Interviewer: The target is a putative antirepressor from Campylobacter: MNLEIFKNENFEVRVAVDENNEPLFCLSDVCKILELTNASVVKSAIISEFDDDLSLTYPIFDSLGREQNATFITEPQLYFVLMRSDKPNAKPFRMFVNKEVLPSIRKTGSYT

The starting antibody Fv, numbered sequentially along each chain, is: VH: QVQLVQSGAEVKKPGASVKVSCKASGYTSTNDLLNWVRQAPGQGLEWMGLINLSDGNTNYAQKLQGRVTMTTDTSTSTAYMELRSLRSDDTAVYYCARQSMIPLEDYWGQGTLVTVSS VL: DIQMTQSPSSLSASVGDRVTITCKASQNIEKFVGWYQQKPGKAPKRLIYSGSFLESGVPSRFSGSGSGTEFTLTISNLQPEDFATYYCQQSGDTQKTFGQGTKLEIK

Here is the predicted structure of the unmutated complex.
């Protein structure tokens, strides 16, 4: 599993990528982008919608080397958050993910 | 296999500067943190700071602020630590240590002895 | 800076013993402690990260525990290759700090 940082002039999101190129999105980065101050409420909403806790918690280092526990959410869980959000950045961030992040990670296995 | 190979031992006079290199070979991630750690003879480990290899940001130990500079040259996969205004108590073995941001891997260079004497 | 106070500074033990090394942090750092082993003339090697996760290839006789301000490294069934100096390091702050080390000697 590798951590990759995806950014443009507006957004920065940490994405954990496994050997199968399946993305896991850092929830705190998503919440920062959407200006959501309570990640616990967002996580509770995800658990309620998906009827289990599919999120993963990993120790990670931030850009200055401080260790923290980070919650990573799956692609379906990310879309649940983004499609229900009325925040101004929800649509631009969704477009960034679809046009830049996911193509970079690769989805080629689905065409065979 | 990632390997970190550091430059050779150096002897310096007080007031001089030293620049230690750390070259990575094998596959490496661009999202790693490169730490520098030193160890004076018979003493413990002292963290000096780090450089984030993805964005070039640095985070220096407060004790060394103003005397240390950490840089990278991506074309050669080499990182550098420069310590200025050397004193005799800067005599130490200097290590580079590379850590992934998901802390799955930890690689250390072999160490570089820097001796500061008049 | 967060200070890491490591104890004891040295200890003697026999092959087969269980030993415990303790680090105290000057403030709460959750589980953000790494444990390192260093043999004479060699670079340190990380054994444990995030308080309790073993590095790949580290024997299961090594274990880490604790959270908040008190952390332990336990070595069970001590082997000849375990005689070394051990360091804790906190990473709960951007100013990372090591403990002073514990020299583990053969009795």
């Amino acid at each position: 599993m590798n951590l990759e940082i995806f950014k443009n002039e507006n957004f920065e999101v940490r994405v954990a990528v496994d050997e199968n190129n399946e993305p896991l999105f850092c929830l705190s980065d998503v919440c920062k982008i959407l200006e959501l101050t309570n990640a616990s409420v967002v996580k509770s909403a995800i658990i309620s919608e998906f009827d289990d806790d599919l999120s993963l918690t990993y120790p990670i280092f931030d850009s200055l080397g401080r260790e923290q526990n980070a919650t990573f959410i799956t692609e379906p869980q990310l879309y649940f958050v983004l499609m229900r959000s009325d925040k101004p950045n929800a649509k631009p961030f969704r477009m960034f993910v679809n046009k830049e992040v996911l193509p970079s990670i690769r989805k080629t296995g689905s065409y065979t | 296999q990632v390997q970190l190979v550091q430059s050779g031992a150096e002897v310096k006079k007080p007031g001089a500067s030293v620049k230690v290199s750390c070259k990575a070979s094998g596959y490496t991630s661009t999202n790693d943190l490169l730490n520098w750690v030193r160890q004076a003879p018979g003493q413990g480990l002292e963290w000096m700071g780090l450089i984030n290899l993805s964005d070039g940001n640095t985070n220096y130990a407060q004790k060394l602020q103003g005397r240390v500079t950490m840089t990278t040259d991506t074309s050669t996969s080499t990182a550098y630590m420069e310590l200025r205004s050397l004193r005799s108590d800067d005599t130490a073995v200097y290590y580079c240590a590379r850590q992934s941001m998901i802390p799955l891997e930890d690689y250390w260079g072999q160490g570089t002895l820097v001796t500061v004497s008049s | 800076d967060i200070q890491m106070t490591q104890s004891p500074s040295s200890l003697s033990a026999s092959v087969g013993d269980r030993v415990t090394i303790t680090c105290k942090a000057s403030q709460n750092i959750e589980k953000f402690v790494g444990w390192y082993q260093q043999k004479p003339g060699k670079a340190p090697k990380r054994l444990i990260y995030s308080g309790s996760f073993l590095e790949s290839g580290v024997p299961s006789r090594f274990s880490g525990s604790g959270s908040g301000t008190e952390f332990t490294l336990t070595i069970s069934n001590l082997q000849p290759e375990d005689f070394a100096t051990y360091y804790c390091q906190q990473s709960g702050d951007t100013q990372k700090t090591f403990g002073q080390g514990t020299k583990l000697e053969i009795k």

Designer: Every structure and outcome here is a model's prediction rather than a measurement.

Interviewer: Say whether the first trial, VL phenylalanine 32 to leucine with VL threonine 94 to leucine, raises predicted binding.

Designer: It doesn't; it lowers it. VL Phe32 lies against target Glu67, Gln68 and Asn69, and VL Thr94 against target Leu64. The variant cannot be placed reliably, so its contacts are unknown.

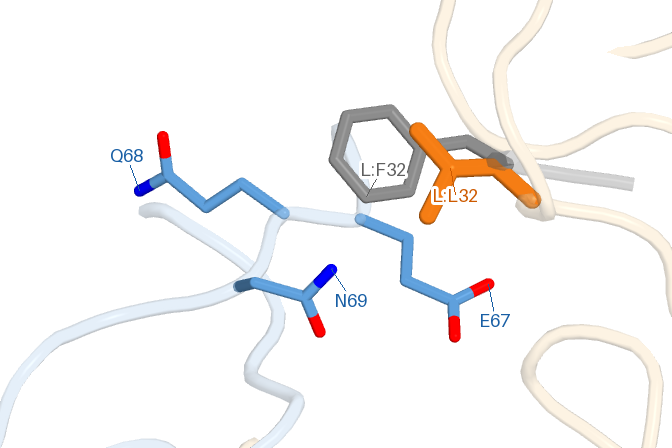
VL phenylalanine 32 to leucine beside target Glu67, Gln68 and Asn69, with the old side chain gray, the new orange and the target blue. In every panel, a dashed line is a polar contact in that particular model; a bond that most other predictions lack is treated as absent in the text.

Interviewer: Do VH leucine 104 to isoleucine and VL phenylalanine 32 to glycine leave binding unchanged?

Designer: No, predicted binding goes down. VH Leu104 only grazes target Met1, while glycine removes the whole ring covering target residues 67 to 69. That loss may matter, but the new pose is uncertain.

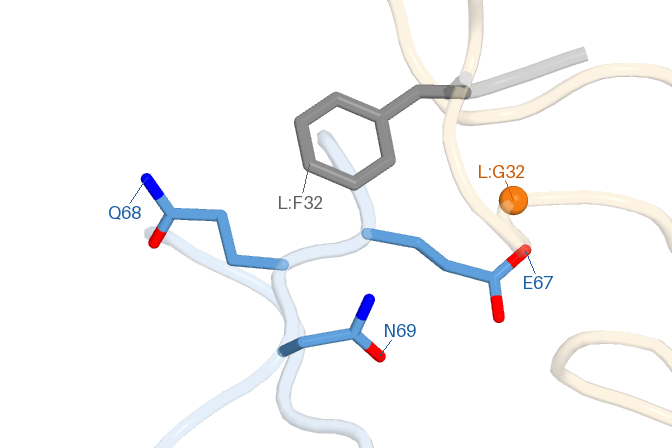
VL phenylalanine 32 to glycine beside target Glu67, Gln68 and Asn69.

Interviewer: How do VH methionine 101 to arginine and VH isoleucine 102 to threonine look?

Designer: Unremarkable, with predicted binding about level, so neither stays. Arginine trades methionine's contact with target Leu3 for Phe61, Asp62 and Ser63, but approaches the like-charged target Arg14. Threonine adds a backbone hydrogen bond to target Leu3. Gains and costs may cancel.

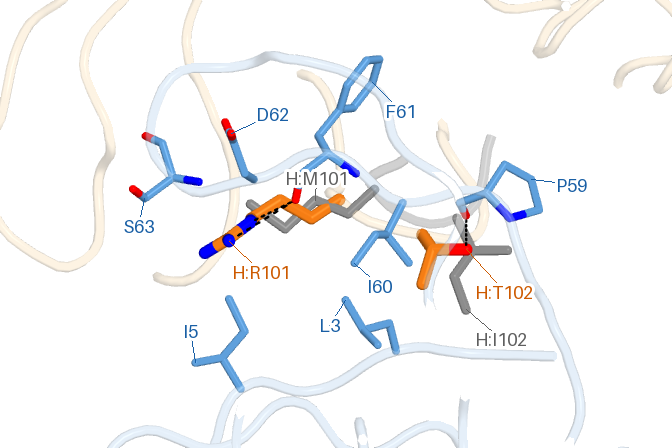
VH methionine 101 to arginine and isoleucine 102 to threonine, near target Leu3, Phe61 and Asp62.

Interviewer: True or false: VH methionine 101 to arginine, VL phenylalanine 53 to arginine and VL glycine 92 to serine strengthen binding.

Designer: True, predicted binding improves, making this the best design so far. VH Arg101 keeps methionine's backbone pairing with target Phe61 and adds hydrogen bonds to the Phe61 and Asp62 backbone. VL Arg53 reaches target Pro59, where phenylalanine had no steady contact, while VL Ser92 loses glycine's bond to target Arg66. No single swap can take the credit.

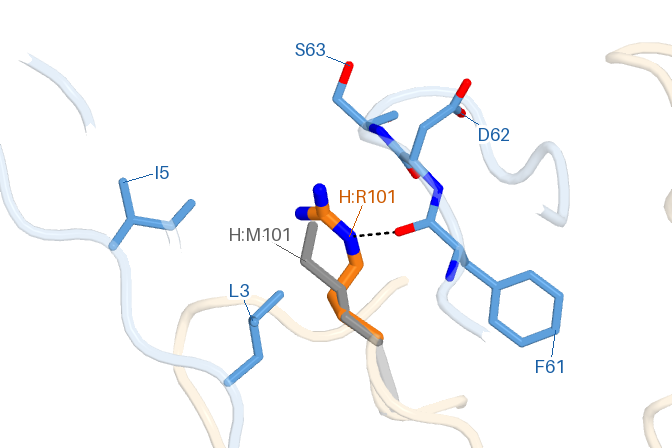
VH methionine 101 to arginine near target Leu3, Phe61 and Asp62.

Interviewer: Up, down or flat: binding after VH leucine 33 to isoleucine and VL serine 50 to glycine?

Designer: Far down, in the prediction. Isoleucine gives up leucine's contact with target Phe61. Glycine bonds to target Glu67 through its backbone but loses serine's contact with Pro59. The hold on target Leu64 also slips, suggesting a wider shift.

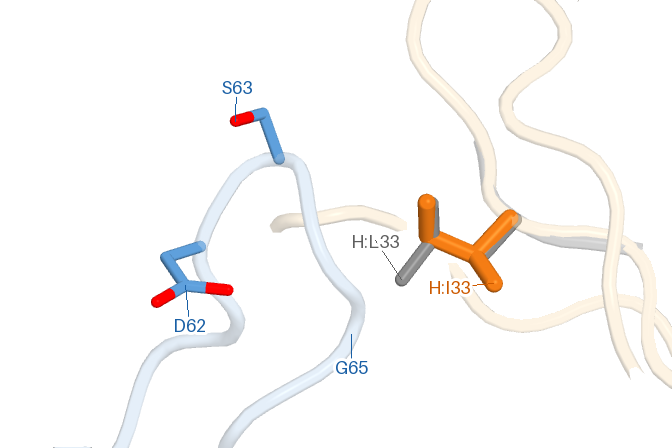
VH leucine 33 to isoleucine near target Asp62, Ser63 and Gly65, with the old binder overlaid on the new pose.

Interviewer: Do VL serine 50 to lysine and VL threonine 94 to isoleucine tend to improve or spoil binding?

Designer: They are predicted to spoil it badly. The small VL Ser50 touches target Pro59 and hydrogen-bonds to Glu67. Lysine may be too long despite its complementary charge, but no dependable pose emerges, and the swap beside target Leu64 could contribute.

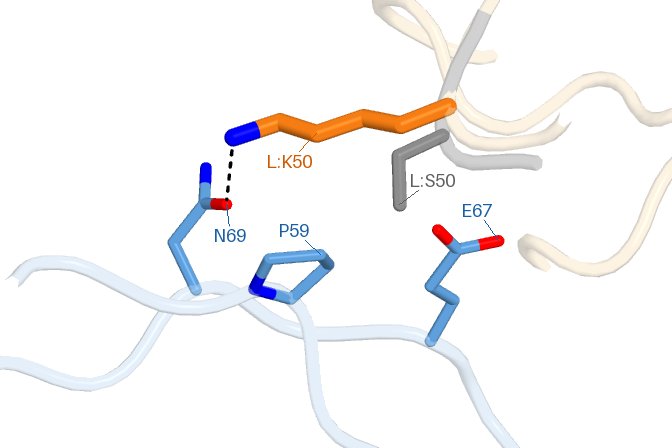
VL serine 50 to lysine near target Pro59, Glu67 and Asn69.

Interviewer: Say whether VH glutamine 99 to valine, VH isoleucine 102 to threonine and VL serine 91 to threonine raise binding.

Designer: They don't; predicted binding falls. VH Val99 still meets target Phe61, and VL Thr91 gains that ring while keeping its bonds to Glu67. However, the more polar VH Thr102 loses target Met1, and VH Arg101 leaves target Asp62 and nears Arg14.

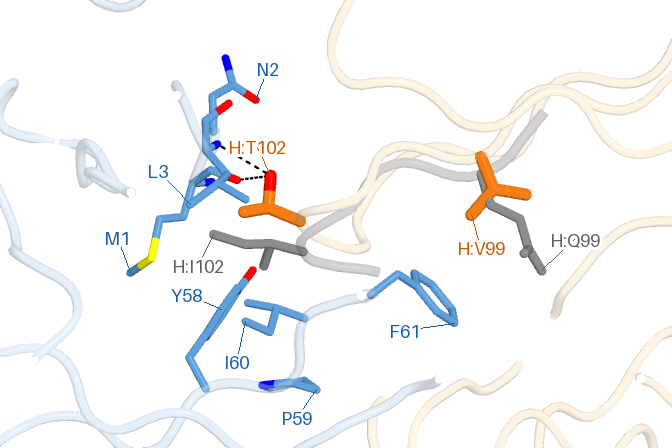
VH glutamine 99 to valine and isoleucine 102 to threonine, near target Met1, Leu3 and Phe61.

Interviewer: Do VH asparagine 31 to isoleucine and VH leucine 50 to isoleucine leave binding unchanged?

Designer: No, computed binding goes down. VH Asn31 hydrogen-bonds to the backbone of target Leu3, which an isoleucine side chain cannot do, and that position loses steady contact. VH Ile50 only brushes target Leu64, where leucine rested against it.

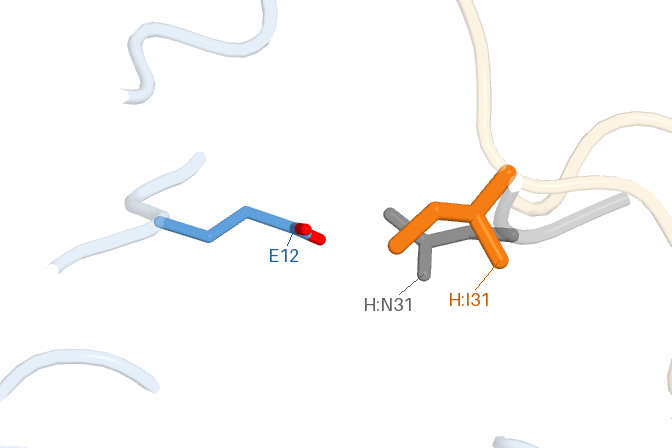
VH asparagine 31 to isoleucine near target Glu12, with the old binder overlaid on the new pose.

Interviewer: How do VH arginine 101 to lysine and VL serine 91 to glycine look?

Designer: Very poor; predicted binding deteriorates sharply. Lysine forms a salt bridge with target Glu12 but loses arginine's extra bonds to the Phe61 and Asp62 backbone. Glycine lacks the hydroxyl that bonds to target Glu67. Keeping the charge apparently cannot offset these losses.

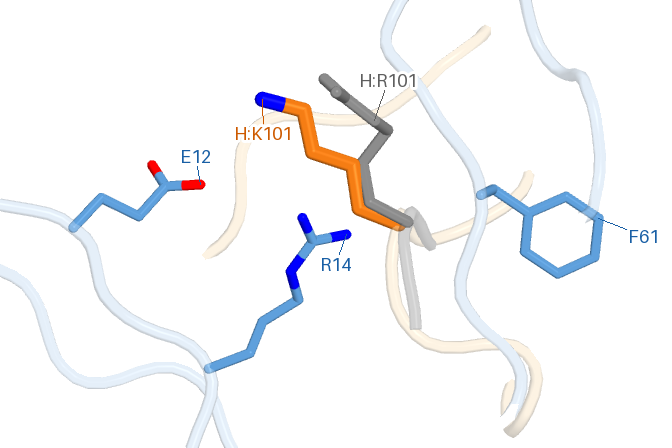
VH arginine 101 to lysine near target Glu12, Arg14 and Phe61, with the old binder overlaid on the new pose.

Interviewer: True or false: VH isoleucine 102 to valine and VL phenylalanine 32 to leucine strengthen binding.

Designer: False; predicted binding gets much weaker. Both swaps shrink hydrophobic side chains, one against target Met1 and Leu3, the other against target residues 67 to 69. Poorer filling is plausible, though the pose is too uncertain to tell.

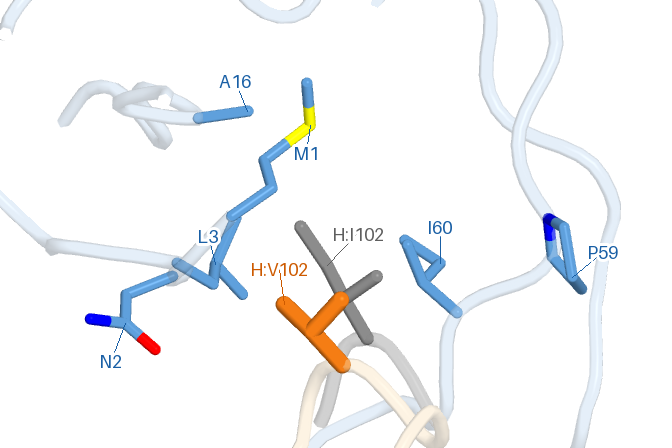
VH isoleucine 102 to valine near target Met1, Leu3 and Ile60, with the variant overlaid on the earlier pose.

Interviewer: Up, down or flat after VH proline 103 to tyrosine and VL phenylalanine 32 to asparagine?

Designer: Down, as modelled. Proline nestles against target Pro59 and Phe61, whereas the bulky tyrosine merely skims Met1. Asparagine keeps target Glu67 but loses Gln68 and Asn69. Both positions seem to fit less closely.

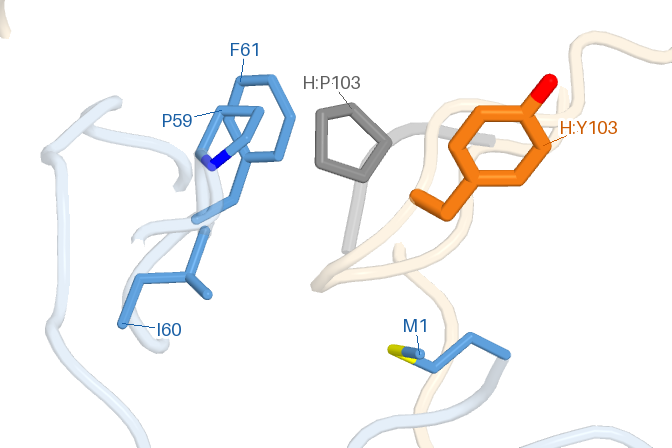
VH proline 103 to tyrosine near target Met1, Pro59 and Phe61.

Interviewer: Do VH leucine 33 to tyrosine and VH asparagine 52 to threonine improve or spoil binding?

Designer: They are expected to spoil it. Tyrosine keeps target Phe61 and adds Gly65, while threonine preserves the bond to target Ser63. Those contacts don't explain the decline, though VH Arg101 losing contacts with target Phe61 and Asp62 might.

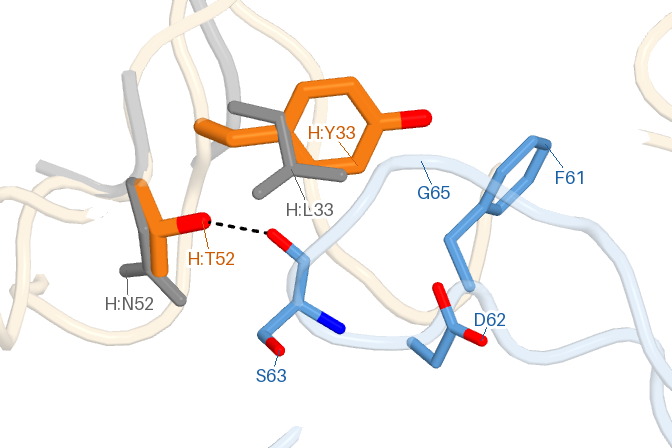
VH leucine 33 to tyrosine and asparagine 52 to threonine, near target Phe61, Ser63 and Gly65.

Interviewer: Say whether VH proline 103 to leucine and VL serine 91 to threonine raise binding.

Designer: They do in the prediction, and this becomes the best design so far. Unlike proline, leucine has a backbone NH to donate. It pairs with the backbone of target Pro59 and moves from the Pro59 and Phe61 contacts to Met1 and Tyr58, while VH Ile102 gains target Asn2, Tyr58 and Ile60. VL Thr91, with its extra methyl, reaches target Phe61 and retains the Glu67 bonds. Either swap or both may be responsible.

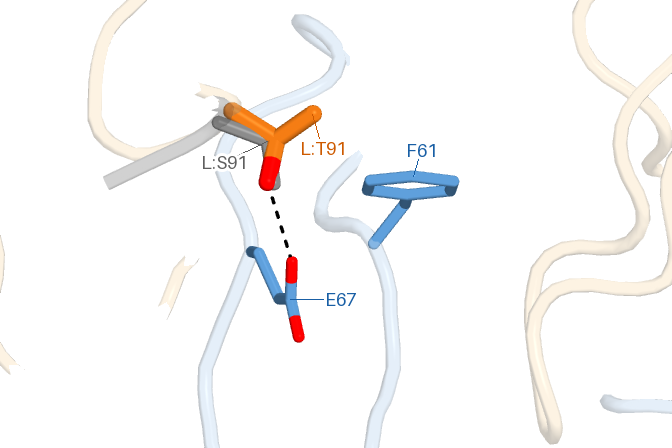
VL serine 91 to threonine beside target Phe61 and Glu67.

Interviewer: Do VH threonine 30 to methionine, VH serine 100 to glutamate and VL phenylalanine 32 to leucine leave binding unchanged?

Designer: No, predicted binding drops steeply. VH position 30 has no steady contact either way, and glutamate brings a charge near target Met1 and Phe61 without an evident partner. VL Leu32 keeps target Glu67 but loses Gln68.

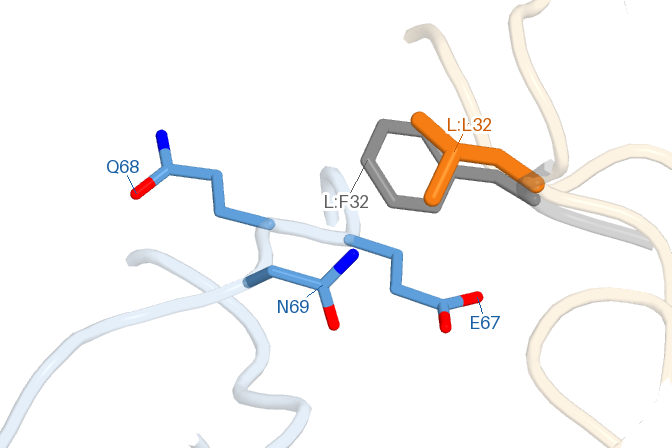
VL phenylalanine 32 to leucine beside target Glu67, Gln68 and Asn69.

Interviewer: How do VH leucine 50 to valine, VH glutamine 99 to valine and VH isoleucine 102 to tyrosine look?

Designer: Poor, with a large predicted decline. VH Val50 loses even a light touch on target Leu64, while VH Val99 retains target Phe61. Tyrosine gains target Ile5 and Arg14 but abandons Met1, Asn2, Tyr58 and Phe72, perhaps being too large for isoleucine's niche.

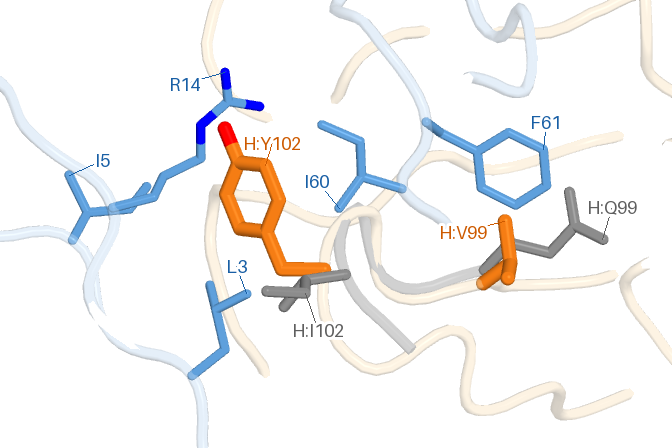
VH isoleucine 102 to tyrosine and glutamine 99 to valine near target Leu3, Arg14 and Phe61, with the old binder overlaid on the new pose.

Interviewer: True or false: VH serine 29 to leucine and VL serine 50 to lysine strengthen binding.

Designer: False; predicted binding is far weaker. VH Ser29 only grazes target Asn2, whereas VL Ser50 bonds to target Glu67. Crowding by lysine is again possible, but there is no trustworthy pose to check.

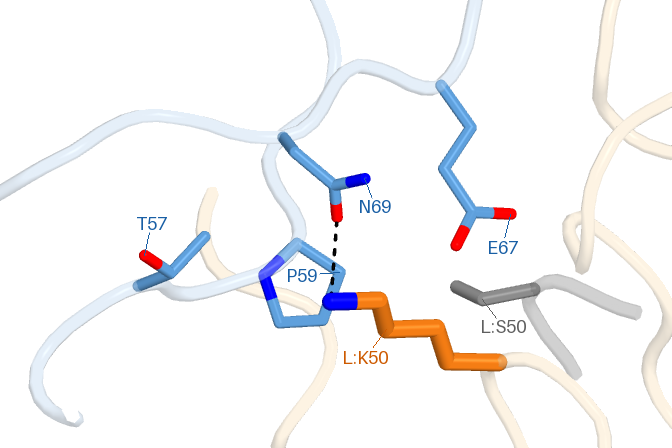
VL serine 50 to lysine near target Thr57, Pro59, Glu67 and Asn69.

Interviewer: Up, down or flat after VH isoleucine 102 to threonine, VH leucine 104 to lysine and VL phenylalanine 32 to tyrosine?

Designer: Down, by prediction. Threonine and tyrosine add hydrogen bonds to the backbone of target Met1 and Asn69, respectively. But threonine loses target Tyr58, Ile60 and Phe72, and lysine leaves leucine's place against target Pro59, Ile60, Phe61 and Glu67. Lost hydrophobic contact probably outweighs the new bonds.

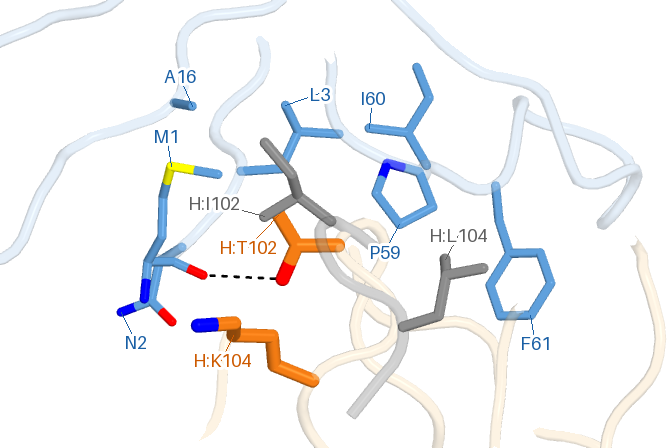
VH isoleucine 102 to threonine and leucine 104 to lysine, near target Met1, Leu3, Ile60 and Phe61.

Interviewer: Which design is best overall?

Designer: The one from trial 13, carrying VH Arg101 and Leu103 with VL Arg53, Thr91 and Ser92. Its predicted binding is far better than the start's, with moderate confidence in the interface: VH: QVQLVQSGAEVKKPGASVKVSCKASGYTSTNDLLNWVRQAPGQGLEWMGLINLSDGNTNYAQKLQGRVTMTTDTSTSTAYMELRSLRSDDTAVYYCARQSRILLEDYWGQGTLVTVSS VL: DIQMTQSPSSLSASVGDRVTITCKASQNIEKFVGWYQQKPGKAPKRLIYSGSRLESGVPSRFSGSGSGTEFTLTISNLQPEDFATYYCQQTSDTQKTFGQGTKLEIK

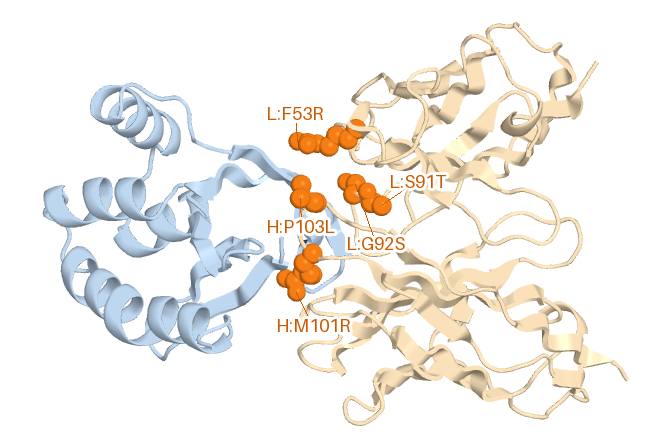
The final complex, with the target pale blue, the binder pale orange and the changed side chains as orange spheres.

Interviewer: What does this target want from a binder?

Designer: The predictions favor a VH CDR-H3 loop that pairs with the target's strand at Pro59 and Phe61. They favor arginine at VH 101 for extra hydrogen bonding, then aliphatic Ile102, Leu103 and Leu104 covering target Met1, Leu3 and residues 58 to 61. Around target Glu67, they favor small hydroxyl side chains at VL 50 and 91, with phenylalanine at VL 32. VH Asn31, Asn52 and Asn59 add bonds to the target's backbone.

They argue against lysine at VL 50, smaller residues at VL 32, and polar or aromatic replacements at VH 102 to 104. Because the swaps always come in groups, each single-position preference remains an inference.